# Designing a minibinder for a Methylobacterium DUF4326 domain-containing protein

Target: MDLPYLYRSTMAESGDGSGFVATVPDLPGCSSFGRTEQEAKEHLIPAIRSWIAVREAAGDPVPAPGSARATTEEGGSVLPSVLNRHCYDPATEAVFIGRGGKWGNPFRIGRDGDRRTVIAKHEAWLRGQPHLLRDLGELRGRHLVCFCAPAACHGDTLLRLANGNREDLVAWWRDRPAEIRNETPGGTG

Starting binder: SFFFKKLGGKKLRKDARYNIKYGPRQMYKQNLGFTDEDLAELASLSDDAFDKKFLELIEKYKRRKRR

This is the structural model for those sequences.
Amino acid sequence: MDLPYLYRSTMAESGDGSGFVATVPDLPGCSSFGRTEQEAKEHLIPAIRSWIAVREAAGDPVPAPGSARATTEEGGSVLPSVLNRHCYDPATEAVFIGRGGKWGNPFRIGRDGDRRTVIAKHEAWLRGQPHLLRDLGELRGRHLVCFCAPAACHGDTLLRLANGNREDLVAWWRDRPAEIRNETPGGTG
Amino acid sequence: SFFFKKLGGKKLRKDARYNIKYGPRQMYKQNLGFTDEDLAELASLSDDAFDKKFLELIEKYKRRKRR
Repeated sequence: MDLPYLYRSTMAESGDGSGFVATVPDLPGCSSFGRTEQEAKEHLIPAIRSWIAVREAAGDPVPAPGSARATTEEGGSVLPSVLNRHCYDPATEAVFIGRGGKWGNPFRIGRDGDRRTVIAKHEAWLRGQPHLLRDLGELRGRHLVCFCAPAACHGDTLLRLANGNREDLVAWWRDRPAEIRNETPGGTG
Repeated sequence: SFFFKKLGGKKLRKDARYNIKYGPRQMYKQNLGFTDEDLAELASLSDDAFDKKFLELIEKYKRRKRR
């Protein structure tokens, strides 16, 4: 199961009975064949290495290990993750959070700063969006899909806020000691 | 240019022989613009001919990478 790149694999018999196919869920289309499970695993090493290299040469992001990974909580629950739209199984339920959608980041890398800066700008902007904050429950427990995973993106912020407790969300949104009184004149800092 | 130079290196050329036969050969179509005919040809070539053809295809499709 362990690979040199921390990517997880799945294993299945081939449909024609000739052997086994190993697949890397986080790297769409990255699969290998062998007549035995061990042979399929061995062939997966050059597959992963080259998959990453061709993606880099094309100028596209490489999905991080675990970007589509299921993680067990009590009783086998799947932890939600940020998936890349070009790199995920379409049968996986996910909420689109890319540009043009309700949950998109309005800030662009380049125009509005580097990746870290646009993520920070999105988080600050999100505090001023009460309708989005009210609707964060739509994202709770669900995978999110964007164009930038596995690179860091605003989806990391959305996952954290949607899956955290409400008290922490309210504290994050509000920077005030007394909530109602400080929304009126004379008291806000 | 660095990434294309790396793709043409000895390690990744050796990997490509495995990938064309036993691995994710479609990634070369999807990311580098290889055709199905290119993949079939590569699968049939001896090691020296493979290396030469693979390097030619890398150079040919260098300008055609996704935007």

All structures and effects on binding here are a model's predictions, and none is a measurement.

## The binder's second helix and its neighbors

The first mutant, G23I with P24Y, is predicted to bind far worse than the starting design, our initial incumbent. In the binder's loop, G23 grazes the target's S31 and S32, while P24 rests against target C30 and A47. The mutant has no reliable placement, perhaps because the turn needs glycine's flexibility or proline's rigidity.

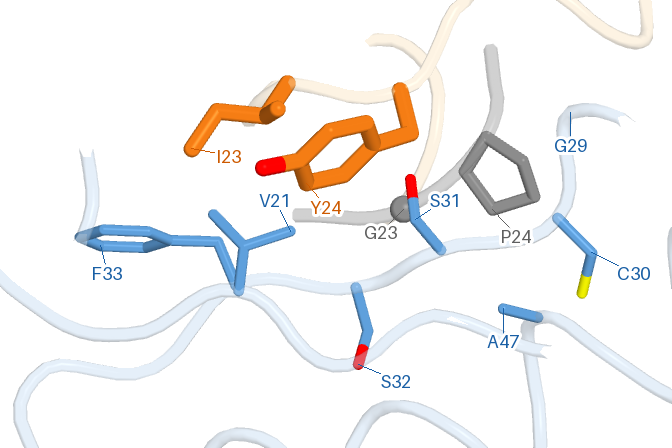
G23I and P24Y near target C30, S31, S32 and A47, with old side chains gray, new ones orange and target residues blue. Here and below, any dashes link polar atoms that lie close in one sampled model; the text goes by what most predictions agree on, which may be fewer bonds.

Scored against the incumbent, L7V with D15E comes out far worse for predicted binding. Binder L7 covers the target's A53, V54 and A57, and binder D15 touches target P46 and forms a salt bridge with target R49. Valine shortens one side chain and glutamate lengthens the other, and either could explain why docking becomes uncertain.

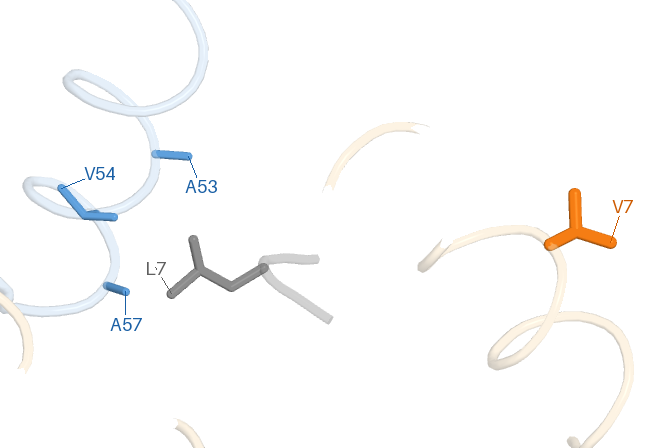
L7V overlaid on the earlier pose, beside target A53, V54 and A57.

K11Q with D15E seems to hurt modelled binding badly. Binder K11 lies against the target's R49 despite their shared positive charge, so glutamine might be expected to help. Yet no dependable pose emerges, and the recurrence of D15E suggests that charge alone is not enough at position 15.

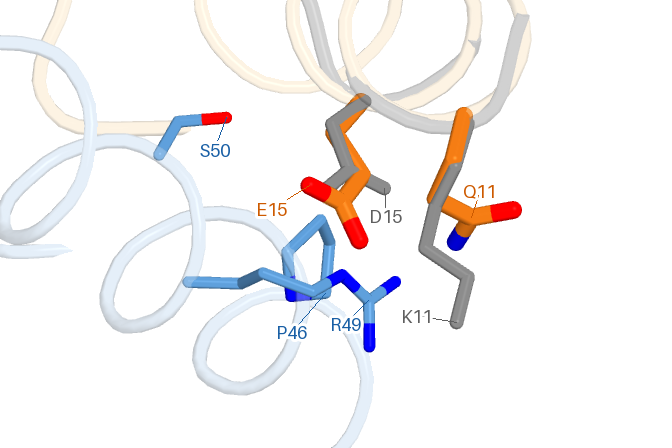
K11Q and D15E overlaid on the earlier pose, near target P46 and R49.

For N19L with G23I, the predicted change in binding is a large decrease. Binder N19 hydrogen-bonds to the target's S50 and to the backbone of target P46 and A47, which a leucine side chain cannot do. That may be why the model cannot place this mutant, although G23I is also a suspect.

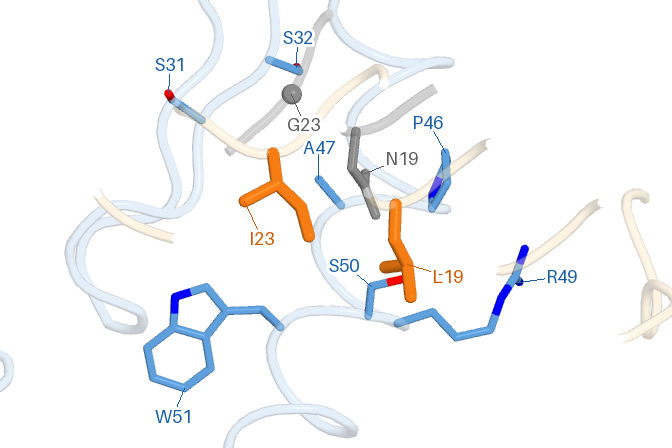
N19L and G23I overlaid on the earlier pose, near target S31, S32, P46, A47 and S50.

## The binder's first helix and position 18

The F3Y and Y18M mutant is predicted to bind better and becomes the incumbent. Binder Y3 sits against the target's E56 and A57 just as phenylalanine does, while M18 only brushes target H43 and P46, where tyrosine makes fuller contact. These contacts do not explain the gain, and neither substitution can be credited alone.

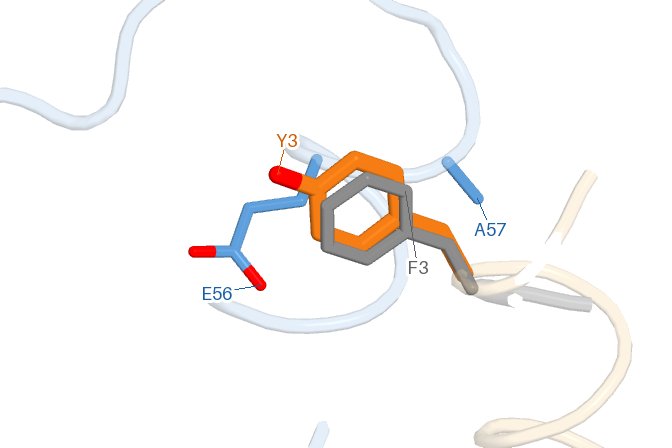
F3Y beside target E56 and A57, with the old binder overlaid on the new pose.

F4W with R66H seems to help predicted binding, so both join the incumbent. Binder W4 keeps phenylalanine's contact with the target's A57 and adds a hydrogen bond to that residue's backbone, something the indole NH makes possible. Binder position 66 has no lasting target contact either way, so tryptophan is the likelier contributor, though it is not tested alone.

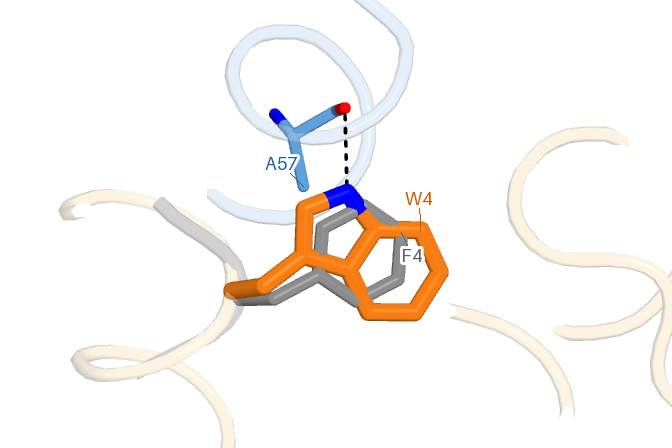
F4W beside target A57, with the old binder overlaid on the new pose.

With K11L and M18K, computed binding drops sharply. Binder L11 still touches the target's R49, now without the like-charge pairing, and K18 leans on target P46 where methionine makes only glancing contact. Both sound harmless, so the contacts leave this loss unexplained.

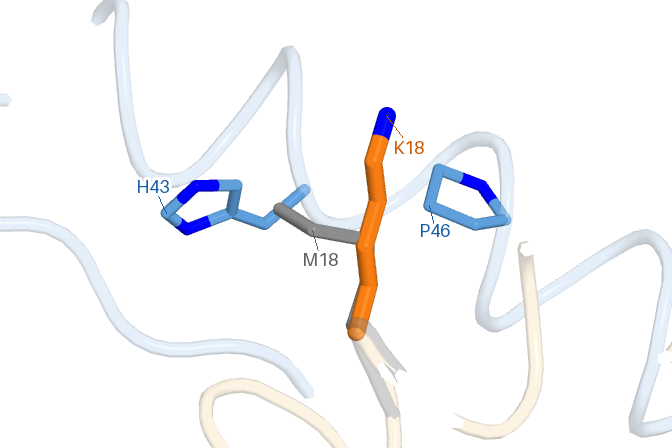
M18K beside target H43 and P46.

## Around the target's P46, A47 and R49

Set against the incumbent, D15N with G23Q is predicted to bind far worse. Asparagine has roughly aspartate's shape but lacks the charge for a salt bridge to the target's R49, and glutamine adds bulk to the binder's loop near target S31 and S32. Either could account for the unreliable pose.

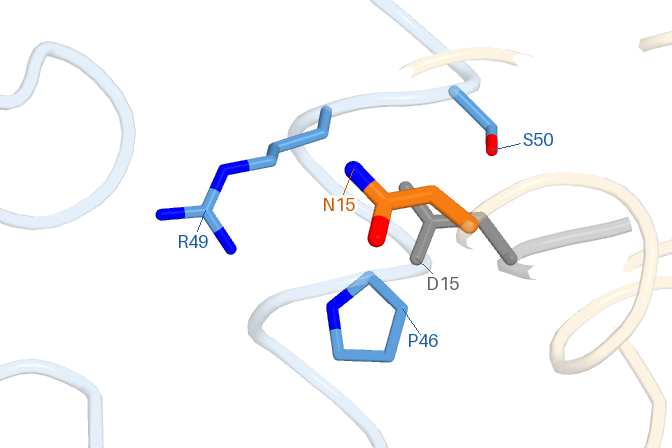
D15N near target P46, R49 and S50.

Y3M with D15K appears very damaging to predicted binding, and the complex is left uncertain. Methionine removes the binder's ring from the target's E56 and A57. Lysine puts a positive charge where aspartate pairs with target R49, plausibly turning attraction into repulsion.

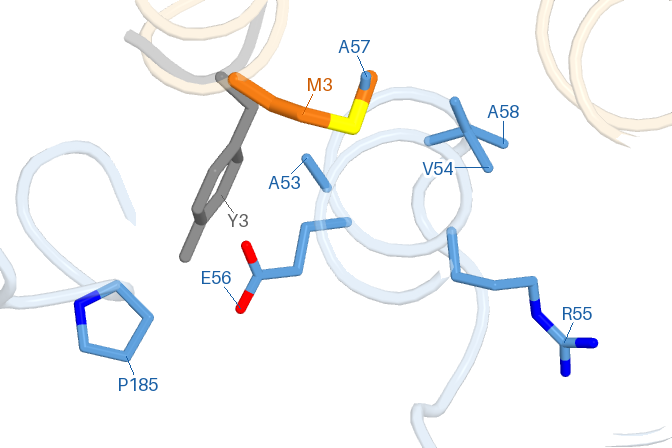
Y3M overlaid on the earlier pose, near target E56 and A57.

The expected effect of P24I with L32V is a large loss of binding. Binder P24 meets the target's C30 and A47, and binder L32, in the third helix, meets target V54. Both replacements are hydrophobic, yet the mutant finds no convincing pose, which suggests that shape matters at one or both sites.

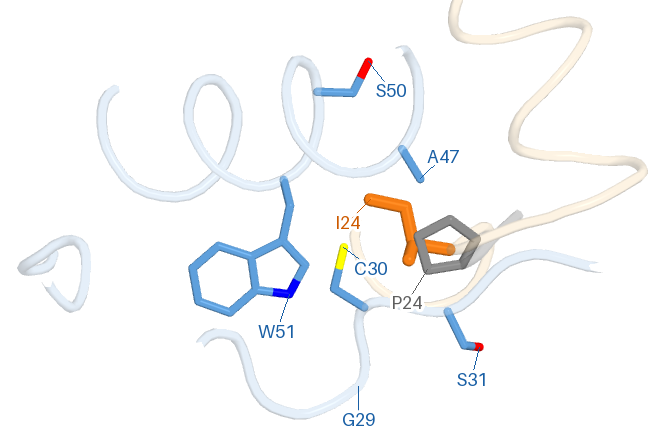
P24I overlaid on the earlier pose, near target C30 and A47.

The K11H and P24L mutant is judged far worse than the incumbent in predicted binding. Histidine replaces the long lysine beside the target's R49, and leucine replaces the proline against target C30 and A47. As with tyrosine and isoleucine at binder position 24, placement is unreliable, so the proline may be holding the loop in shape.

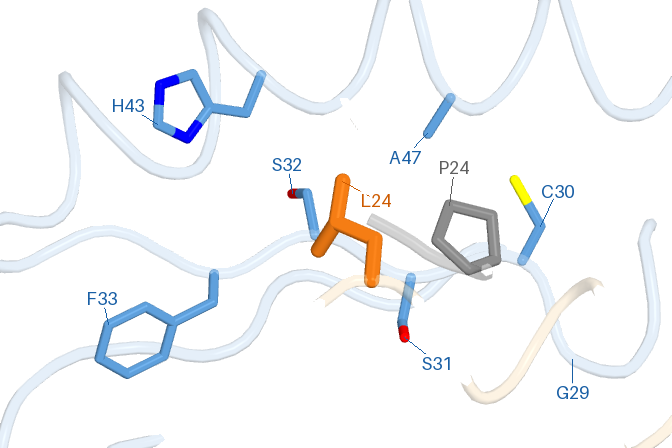
P24L near target C30 and A47.

Y3F with D15E looks strongly harmful to modelled binding, again without a trustworthy pose. Phenylalanine at binder position 3 already reaches the target's E56 and A57 in the starting design, so suspicion falls mainly on glutamate. Its extra methylene may misalign the salt bridge to target R49.

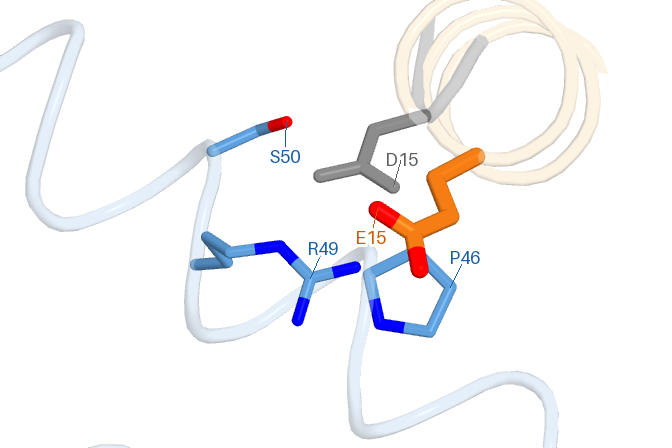
D15E overlaid on the earlier pose, near target P46, R49 and S50.

For F2Y with K11R, predicted binding is essentially unchanged, and the incumbent stays. Neither ring at binder position 2 makes sustained contact with the target. Binder R11 lies against target R49 as lysine does, so a long, positive side chain seems acceptable here despite the matching charge.

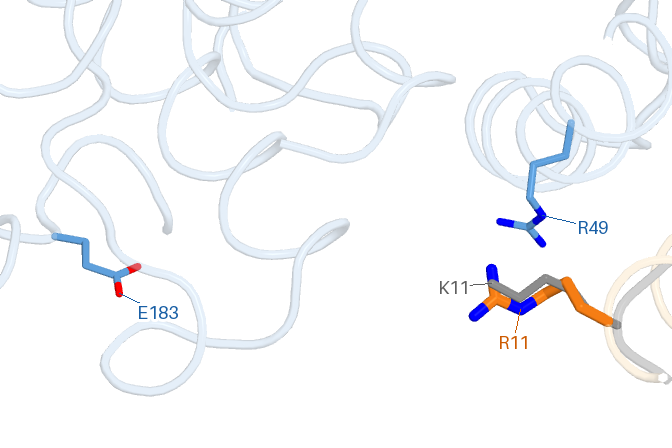
K11R with target R49 and E183.

## The binder's third helix and aromatic positions

Compared with the incumbent, F2T with N31L is expected to bind far worse. Binder L31 keeps asparagine's contact with the target's V54 and also reaches target R55, while binder position 2 still has no regular target partner. The contacts offer no clear cause, though losing the ring might destabilize the binder itself.

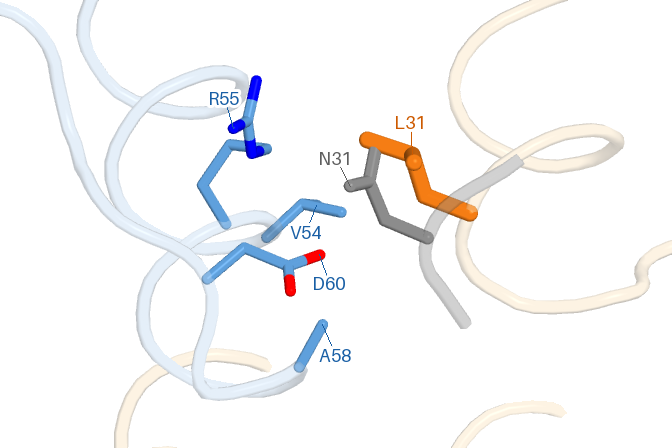
N31L near target V54 and R55.

K11I with M27E seems to weaken predicted binding greatly, leaving no credible docking. Binder M27 lies across the target's S50, W51 and V54, a largely nonpolar surface where burying a carboxylate would probably be costly. Isoleucine beside target R49 may also contribute, since β-branched residues fit helices less well than lysine.

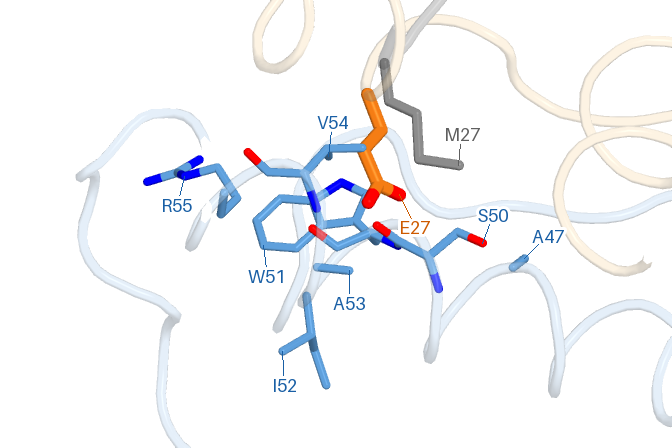
M27E overlaid on the earlier pose, near target S50, W51 and V54.

The computed change for F2Y with D15A is a steep fall in binding, with no settled pose. F2Y is tolerated alongside K11R, which points toward alanine as the cause. It cannot form aspartate's salt bridge with the target's R49 and offers less surface to target P46.

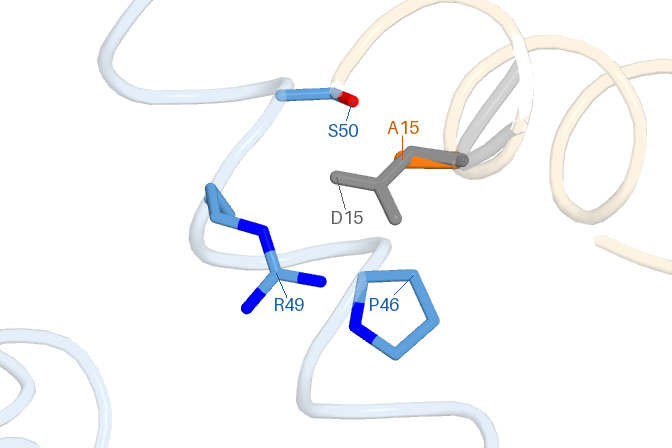
D15A overlaid on the earlier pose, near target P46, R49 and S50.

The W4F and Y22F mutant rates far below the incumbent in predicted binding. Binder F22 retains tyrosine's contact with the target's H43 and its backbone hydrogen bond with target F33. Binder F4 still touches target A57 but loses the hydrogen bond there. This supports a role for tryptophan, although the missing hydroxyl at position 22 could matter too.

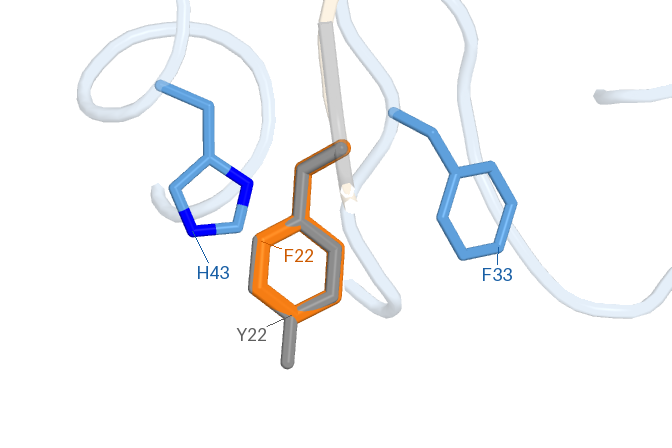
Y22F beside target F33 and H43.

## The interface as a whole

The best design carries F3Y, F4W, Y18M and R66H. It is predicted to bind far better than the starting design, and its interface is modelled with confidence.

Final binder: SFYWKKLGGKKLRKDARMNIKYGPRQMYKQNLGFTDEDLAELASLSDDAFDKKFLELIEKYKRRKHR

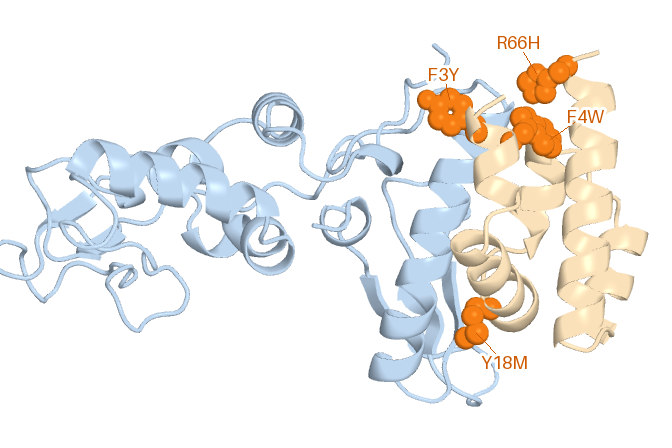
The final complex, with the target pale blue, the binder pale orange and side chains that differ from the start as orange spheres.

The predictions favor a binder that covers the target's nonpolar A53, V54 and A57 patch. Binder Y3, W4 and L7 do this from the first helix, with tryptophan also hydrogen-bonding to the backbone. Binder M27, Y28, N31 and L32 gather around target V54, and L12 bridges target A53 and R49.

On the polar side, the predictions favor a short acidic residue at binder position 15 facing target R49, with lysine or arginine at position 11. They also retain binder N19, hydrogen-bonded to target P46, A47 and S50, and binder Y22, whose backbone pairs with target F33. The adjoining loop fares best with G23 and P24.

The modelled results argue against replacing binder D15, even with glutamate, and against adding bulk to that loop. Shortening L7 or L32, making position 19 nonpolar and charging position 27 also look risky. Every substitution here is tested with a partner, so the warnings that recur, at positions 15, 23 and 24, deserve the most weight.